Sequence changes in a minibinder against an iron dependent repressor

The target is the iron dependent repressor DNA binding domain protein from Oscillospiraceae, possibly just one domain of it.

Target sequence: MELSQTACRYLLTIYELGGGLDAVRSVDVSRRLNVAASSVAHMLGILDREGMIERRRYGRVRLTPDGLRSANRLYTDRMLLETYLREHLGVDGDTARLDADRCLCCLSPTTRELMNEMVLSGTPMPSVLFRQAMCS

Starting binder: MSEEFRRQLQLFKRIMKSFGRDDLDEAYRRVEELLNGNGSSDEEVFSALEKIFEDLESFDPGEDEEDREMLKVLKKRVRFAAYLVLKWVRR

The predicted pose of the binder on its target:
Amino acid sequence: MELSQTACRYLLTIYELGGGLDAVRSVDVSRRLNVAASSVAHMLGILDREGMIERRRYGRVRLTPDGLRSANRLYTDRMLLETYLREHLGVDGDTARLDADRCLCCLSPTTRELMNEMVLSGTPMPSVLFRQAMCS
Amino acid sequence: MSEEFRRQLQLFKRIMKSFGRDDLDEAYRRVEELLNGNGSSDEEVFSALEKIFEDLESFDPGEDEEDREMLKVLKKRVRFAAYLVLKWVRR
Repeated sequence: MELSQTACRYLLTIYELGGGLDAVRSVDVSRRLNVAASSVAHMLGILDREGMIERRRYGRVRLTPDGLRSANRLYTDRMLLETYLREHLGVDGDTARLDADRCLCCLSPTTRELMNEMVLSGTPMPSVLFRQAMCS
Repeated sequence: MSEEFRRQLQLFKRIMKSFGRDDLDEAYRRVEELLNGNGSSDEEVFSALEKIFEDLESFDPGEDEEDREMLKVLKKRVRFAAYLVLKWVRR
């Protein structure tokens, strides 16, 4: 299931507020995103129907296992996209962060993977040499 | 150890715990040692990251698509942690 840009922003906000695992209050999502409570309720309803979150008591929500897997992937892709913009394109740090947030779910998974490898291949790890030797 | 590197290790540790695979317990222990660090040198940090990555590379996720995806994420996170160390050292 491909998430909208807005849904991605909500999922990542829940992930960040809860440190990946913890339930978070919908009011904290509203404050972090600076959006009305009714907009939050609407989007949380969509995420709930798509199996990404589950509602908890006292206005809290938590990522489901599917939601957590998606959020982990998206969070990782966003930080690598931000790094690509800064290191390969020279985009200013604040602008790179904003553009990464805006573009993340607009790019195909294939495009994101290629950009991820441009960032990661410029950072040799000792085990990269080991992996390369195993492939030859 | 930079604040960003520590934050990434803390998130990585939580992902590994939620993944819950016993055959990655050694990698999990290695992450905890990095977080509790006793003045580890940059070479020691890279060595620990290499061992974690080797454990992930040798891990067989089987036919479970969800495990395969999570493993890809974990590998990217370790590679990014190494990126942070290199950026910090070369600054």

All structures and binding outcomes here were predicted by computer, and none was measured.

1. Predicted affinity following Q8S and E69I turned out far lower. The binder's Gln8 had hydrogen-bonded to the target's Tyr75, while its Glu69 had no regular partner. Serine may be too short for that bond, but the mutant could not be placed reliably on the target, so its contacts offered no explanation. The starting design remained the parent.

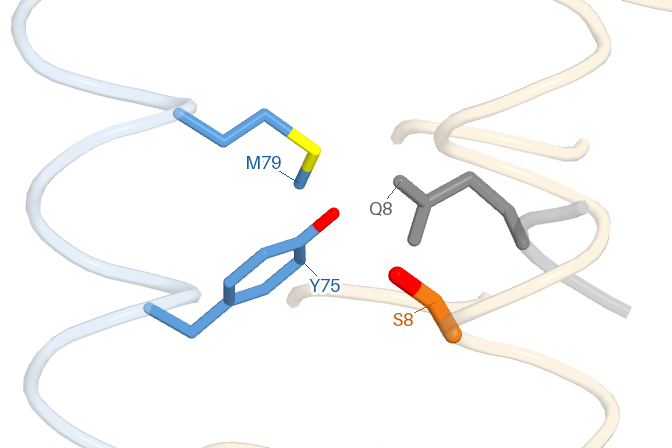
Q8S beside target Tyr75 and Met79, with the old side chain gray, the new one orange and target residues blue. Only one of the repeated predictions is pictured each time, with dashes for its possible hydrogen bonds; some don't hold up in repeat predictions, and the text doesn't count them.

2. The outcome of R14Q and R79F was a predicted loss of binding. The binder's Arg14 had reached the backbone of target Gly18 and Gly19 and paired with Asp22, whereas glutamine only rested against Leu21. Phenylalanine at 79 still lay against target Leu120 but gave up arginine's salt bridge to Glu117. With two charge pairs removed together, neither could be singled out, and both replacements were dropped.

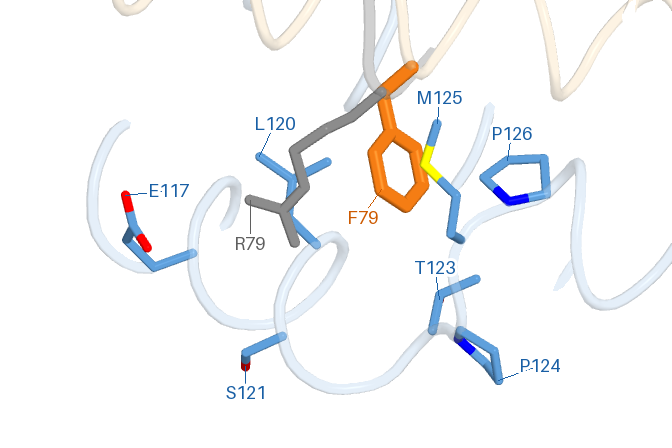
R79F with target Glu117, Leu120, Thr123 and Met125.

3. The modelled effect of S18N and F80Y on binding, judged against the parent, was an improvement. In the binder's first helix, Ser18 had only grazed target Leu21 and Leu68, and the larger asparagine settled against both. In the fourth helix, Tyr80 covered target Met79, Leu80 and Thr83 as phenylalanine had, while bringing a hydroxyl to that partly polar patch. Either replacement could have helped, and this mutant became the parent.

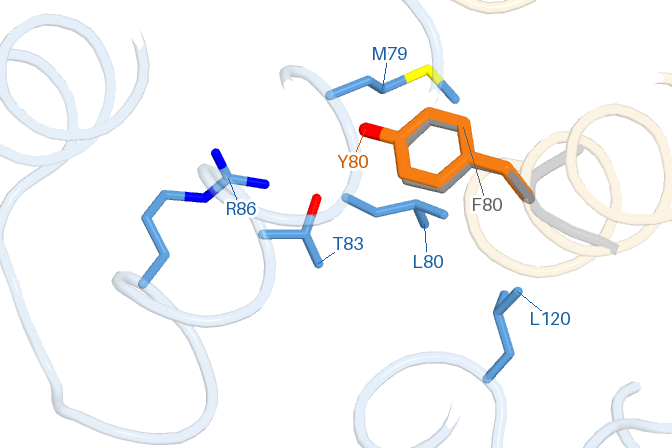
F80Y with target Met79, Leu80 and Thr83.

4. With R77D, L86F and R90F, computed affinity fell sharply. The binder's Arg77 had hydrogen-bonded to target Tyr15 and Thr76 and lain against Tyr75, a reach that a short, negative aspartate is unlikely to match. Its Leu86 had touched target Leu129, and its Arg90 was peripheral. Losing Arg77 was the natural suspect, but no dependable bound arrangement emerged to check this. The parent stayed.

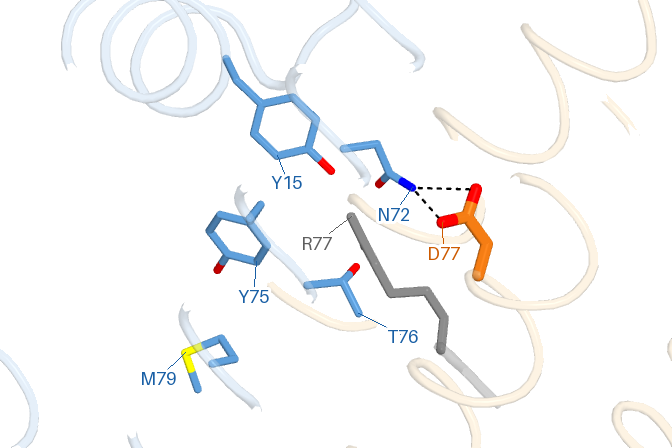
R77D with target Tyr15, Tyr75 and Thr76.

5. E69D and Y80L led to weaker predicted binding and were discarded. Shortening the binder's Glu69 removed only a glancing contact with target Arg73. Leucine at 80 met the same target residues as tyrosine, Met79, Leu80 and Thr83, but the neighboring binder Arg79 lost its bridge to target Glu117. An aromatic ring may fill this site better and steady the helix around it.

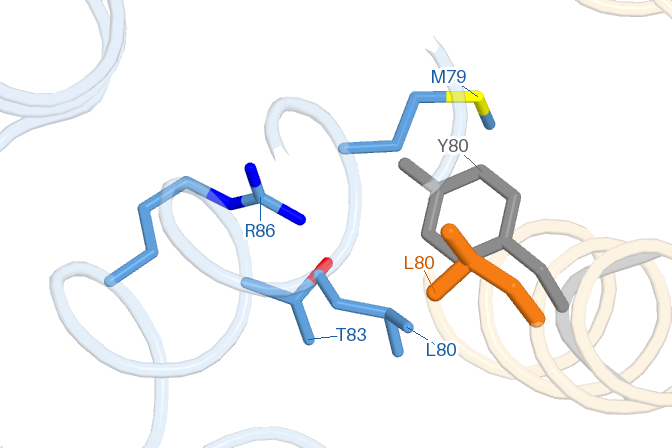
Y80L with target Met79, Leu80 and Thr83.

6. The predicted effect of R14N, N38K and F53Q was neutral. Asparagine at 14 gave up the salt bridge to target Asp22 but kept a hydrogen bond to the Gly19 backbone and contact with Leu21, suggesting that the charge was dispensable. Binder position 38, in a loop, had no lasting contact either way, and glutamine at 53 met target Met125 and Pro126 as phenylalanine had. The parent was unchanged.

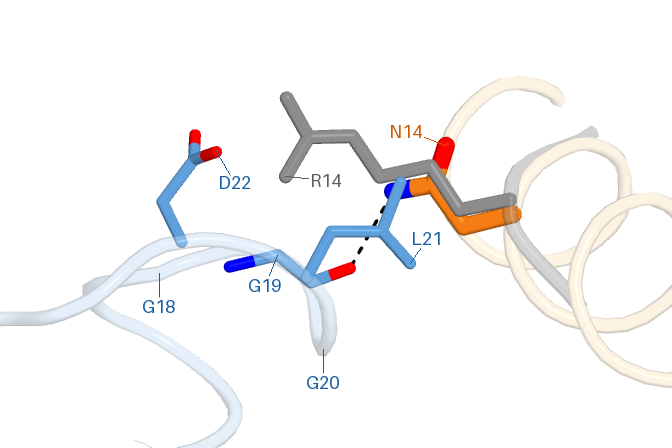
R14N with target Gly19, Leu21 and Asp22.

7. Modelled affinity following R14N, V73I and Y83W came out higher. The binder's Asn14 again held the target's Gly19 backbone, and isoleucine at 73 put a little more bulk against target Asn72 and Arg73. Tryptophan at 83 traded tyrosine's hydrogen bond to target Glu87 for packing against it, while staying on Thr83. Two salt bridges also appeared, from binder Glu69 to target Arg73 and from binder Lys72 to target Glu113. Since R14N had been part of a neutral mutant, the larger side chains on the fourth helix seemed the likelier source of the gain. All three replacements passed into the new parent.

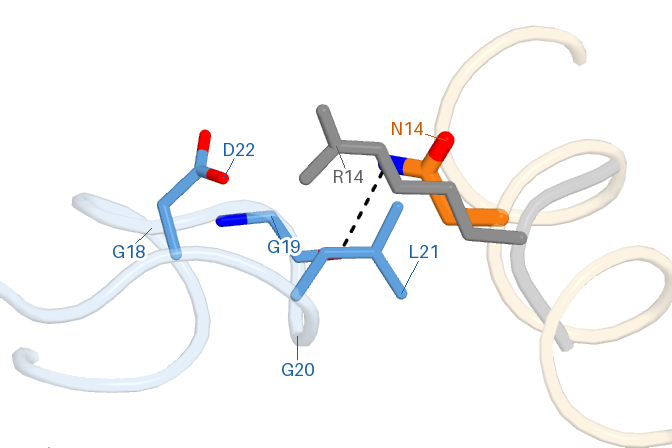
R14N beside the target loop from Gly18 to Asp22.

8. The outcome of A82I and L86V was no real change in predicted binding. Binder position 82 did not engage the target with either side chain. Valine at 86 lost leucine's contact with target Leu129 and only brushed Pro124, and the bridge from binder Lys72 to target Glu113 lapsed. Neither contact appeared essential, and the parent was retained.

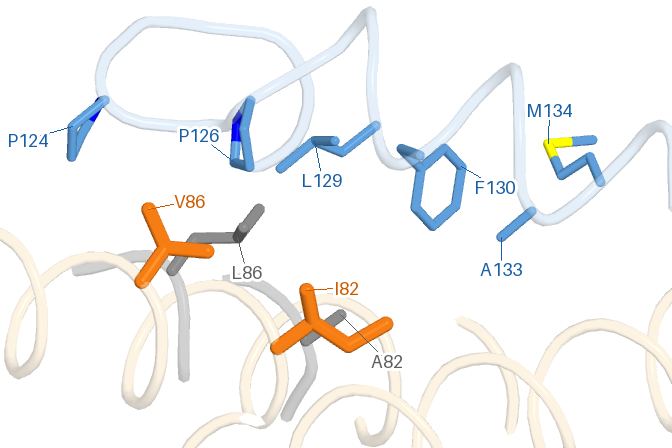
L86V and A82I near target Pro124 and Leu129.

9. Against the parent, Q8E, A82K and L86K made little difference to computed binding. Glutamate at 8, which has glutamine's length, preserved the hydrogen bond to target Tyr75. The binder's Lys82 found no partner, and its Lys86 moved from target Leu129 to Pro124 as the binder shifted, bringing its Trp83 and Lys87 against that proline too. This end of the helix seemed adaptable, but nothing was carried forward.

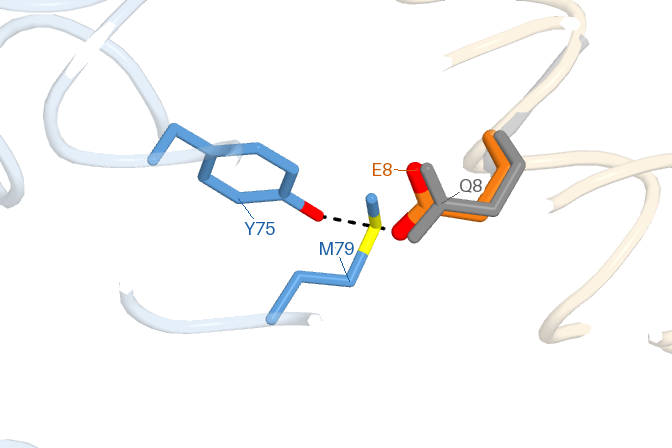
Q8E with target Tyr75 and Met79.

10. Predicted affinity after M70F and K76F was much lower. The binder's Met70 had only skimmed target Asn72, and phenylalanine lost even that. Its Lys76 had done two jobs, laying its carbon chain along target Thr76, Asn116 and Leu120 while pairing its charge with Glu113. Phenylalanine kept the packing and added target Leu80, but put a nonpolar ring against the glutamate. Binder Lys72 also ended up near the like-charged target Arg73. Extra packing probably could not offset the poorer charge matching, and the mutant was set aside.

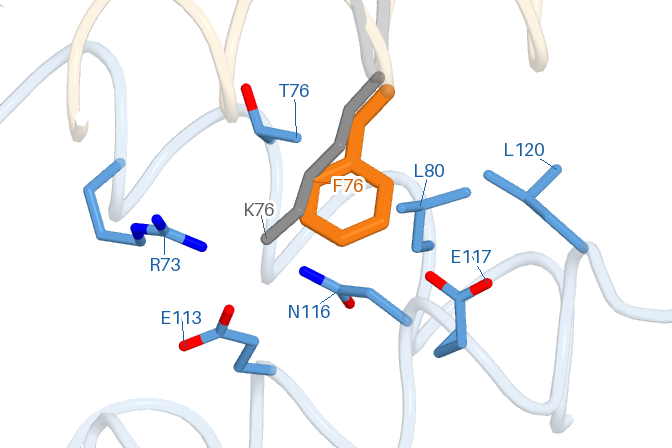
K76F with target Thr76, Leu80, Glu113, Asn116 and Leu120.

11. F53Y, V78M and R79E together brought a predicted loss of binding. The binder's Tyr53 gained only a faint contact with target Met125, and position 78 remained out of contact. Glutamate at 79 lost arginine's bridge to target Glu117 and most of its packing on Leu120. Reversing the charge near an acidic target residue was the most plausible cause. The parent stood.

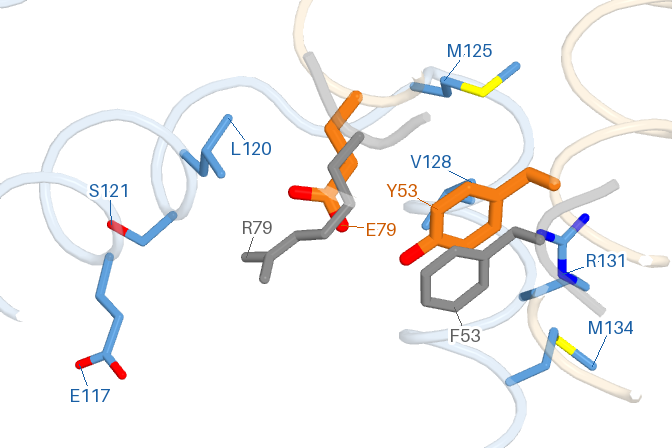
R79E and F53Y near target Glu117, Leu120 and Met125.

12. The effect of E66S and K76V was a reduction in modelled binding. Serine at 66 ended the binder's close approach to the like-charged target Asp66, but also sacrificed a salt bridge to Arg69. Valine at 76 touched target Thr76, Leu80 and Leu120 but could not pair with Glu113, and binder Arg79 lost target Glu117 as well. The lost charge pairs likely outweighed the relief from repulsion, and neither replacement was kept.

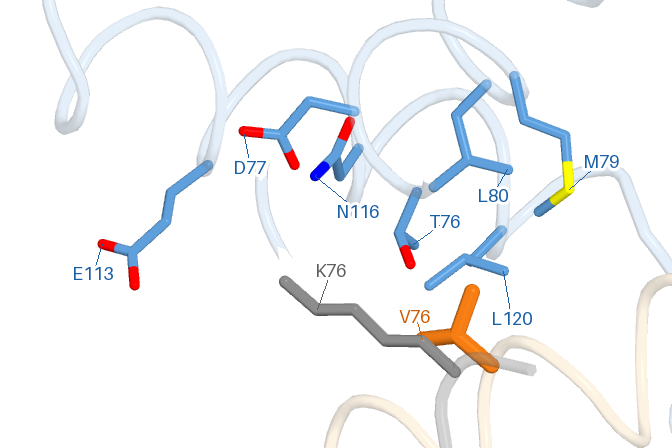
K76V with target Thr76, Leu80, Glu113 and Leu120.

13. Computed affinity following Q8F, K76S and K87H dropped steeply. Phenylalanine at 8 lay against target Tyr75 and Met79 without glutamine's hydrogen bond. Serine at 76 was too small to replace either lysine's packing or its bridge to target Glu113, and histidine at 87 lost the bridge to target Glu87. Polar links vanished at every changed site, so the blame could not be divided. The parent carried on.

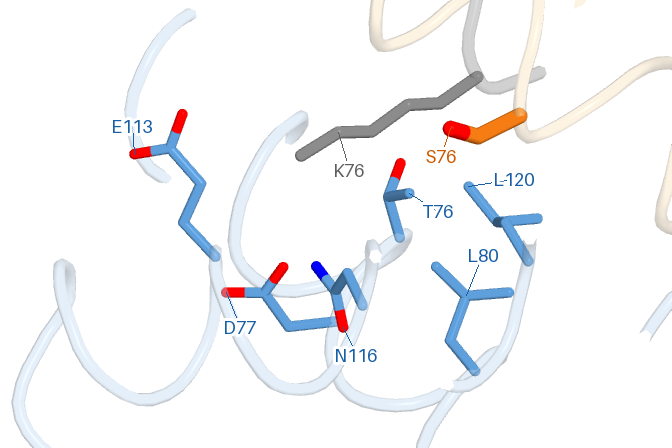
K76S with target Thr76, Glu113 and Leu120.

14. The predicted outcome of M70Y and R79K was weaker binding. Tyrosine at 70 gained packing against target Arg69 and Asn72 and a hydrogen bond to the latter, though the binder's salt bridges nearby rearranged, with Glu66 and Lys72 losing theirs and Asp67 gaining one. Lysine at 79 stayed on target Leu120 but did not pair with Glu117. Positive charge alone may not suffice here, where arginine offers a longer reach and a broader charged tip. The mutant was not adopted.

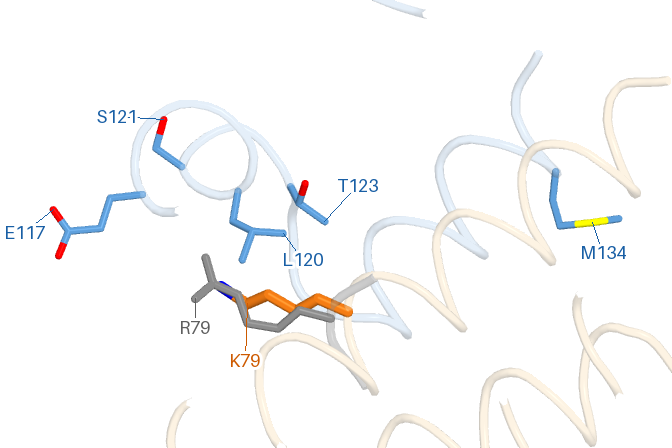
R79K with target Glu117 and Leu120.

15. Relative to the parent, E50K and I73T reduced predicted binding. The binder's Glu50 had no stable contact in the parent, and lysine merely brushed target Met125. Threonine at 73 kept target Asn72 but lost isoleucine's packing against Arg73, which both valine and isoleucine had managed. A nonpolar side chain probably suits the carbon stem of that arginine better. The parent was kept.

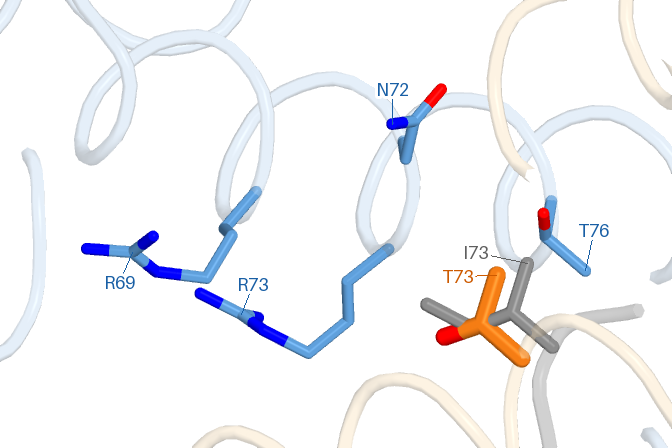
I73T with target Asn72 and Arg73.

16. Affinity following R7I, N14Y and I15N was predicted to be lower. Binder position 7 only grazed target Tyr75 before and after. Tyrosine at 14 leaned on target Gly19 but lost asparagine's backbone hydrogen bond and its contact with Leu21. Asparagine at 15 swapped packing against target Asn72 for hydrogen bonds to Tyr15 and Asn72, which may not have repaid the cost of taking a polar group out of water. All three were left behind.

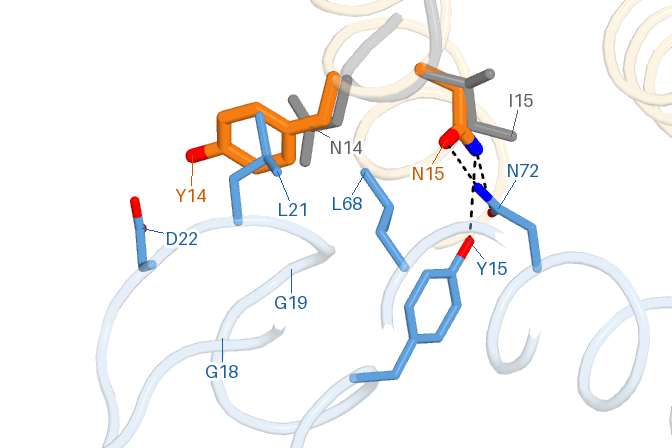
N14Y and I15N with target Tyr15, Gly19, Leu21 and Asn72.

17. K72N and A82R produced no appreciable change in modelled binding. Asparagine at 72 lost lysine's bridge to target Glu113, arginine at 82 found no steady partner, and the binder shifted on the target. The bridge from 72 looked expendable, perhaps because binder Lys76 also served that glutamate. The parent remained in place.

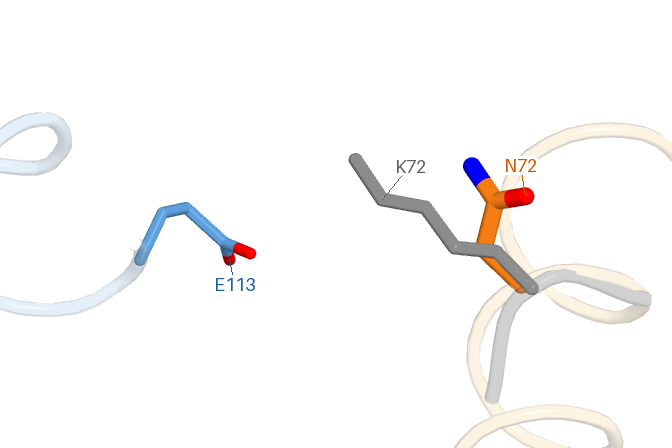
K72N with target Glu113.

18. The computed effect of Q8T and R79E was a large reduction in binding. Threonine at 8 lost contact with target Tyr75. Glutamate at 79 still touched target Leu120 but lost the bridge to Glu117, and binder Tyr80 came away from target Thr83. The fall was larger than in the earlier mutant carrying R79E, hinting that the hydrogen bond from position 8 mattered too, though the accompanying replacements differed. Neither was retained.

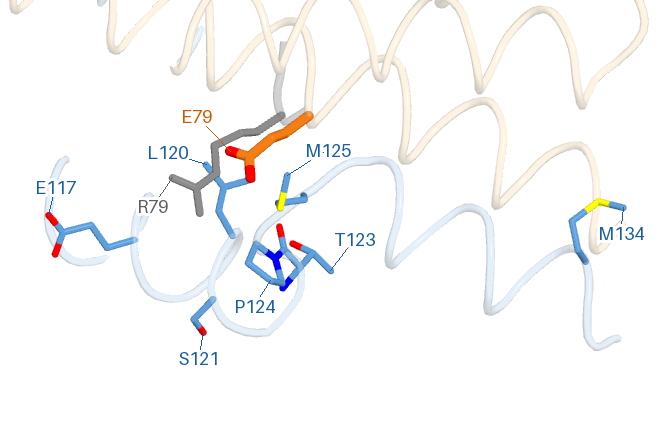
R79E with target Glu117 and Leu120.

19. Predicted affinity following I15M and F46Y turned out higher. Methionine at 15 preserved isoleucine's packing against target Asn72 with a longer, more flexible chain. In the binder's third helix, tyrosine at 46 rested on target Phe130, whereas phenylalanine had touched Ala133, and nearby Glu50 gained contact with target Met125. The new aromatic pairing was a plausible benefit, although the two replacements were never separated. Both were carried forward.

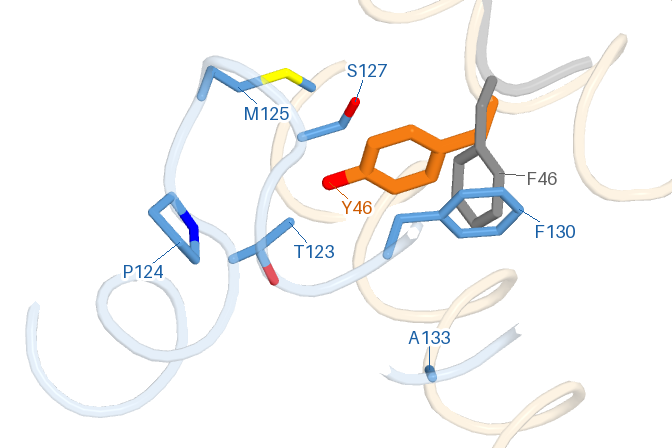
F46Y with target Met125, Phe130 and Ala133.

Mutant 19 was the best design overall. It carried R14N, I15M, S18N, F46Y, V73I, F80Y and Y83W, had a confidently modelled interface, and was predicted to bind far better than the start.

Final binder: MSEEFRRQLQLFKNMMKNFGRDDLDEAYRRVEELLNGNGSSDEEVYSALEKIFEDLESFDPGEDEEDREMLKILKKRVRYAAWLVLKWVRR

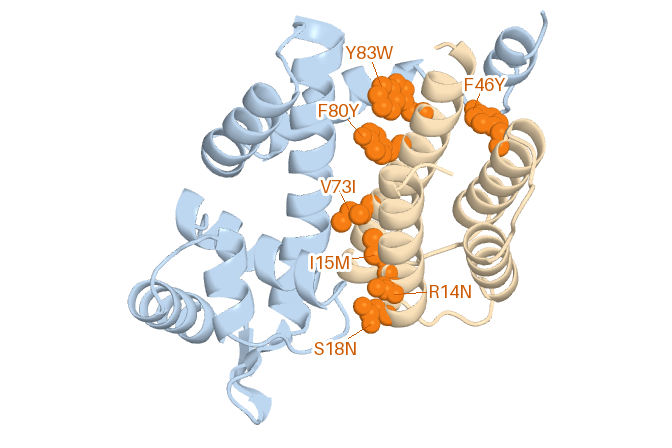
The final complex, with the target pale blue, the binder pale orange and side chains that differ from the start as orange spheres.

For this target, the predictions favor a binder whose fourth helix combines long, positive side chains with nonpolar packing. Binder Lys76 pairs with target Glu113 and binder Arg79 with target Glu117, both also lying against Leu120, while binder Arg77 hydrogen-bonds to target Tyr15 and Thr76. Around them, the favored choices are isoleucine at 73 against target Asn72 and Arg73, tyrosine at 80 over target Met79, Leu80 and Thr83, and tryptophan at 83 beside target Thr83 and Glu87.

On the first helix, the predictions favor glutamine or glutamate at 8 to bond with target Tyr75, asparagine at 14 for the target's Gly19 backbone, a nonpolar residue such as methionine at 15, and asparagine at 18 against target Leu68. On the third, they favor tyrosine at 46 against target Phe130. Binder positions 72 and 82 appear tolerant, and 86 accepted valine or lysine.

The changes to avoid are replacing Lys76, Arg77 or Arg79, even with lysine at 79, and giving up the hydrogen bond at 8. Leucine at 80, threonine at 73 and aromatic rings at 70 also appeared only in mutants predicted to bind more weakly. Because replacements always came in groups, these preferences are inferences, best supported at 8, 76 and 79, where several different mutants agreed.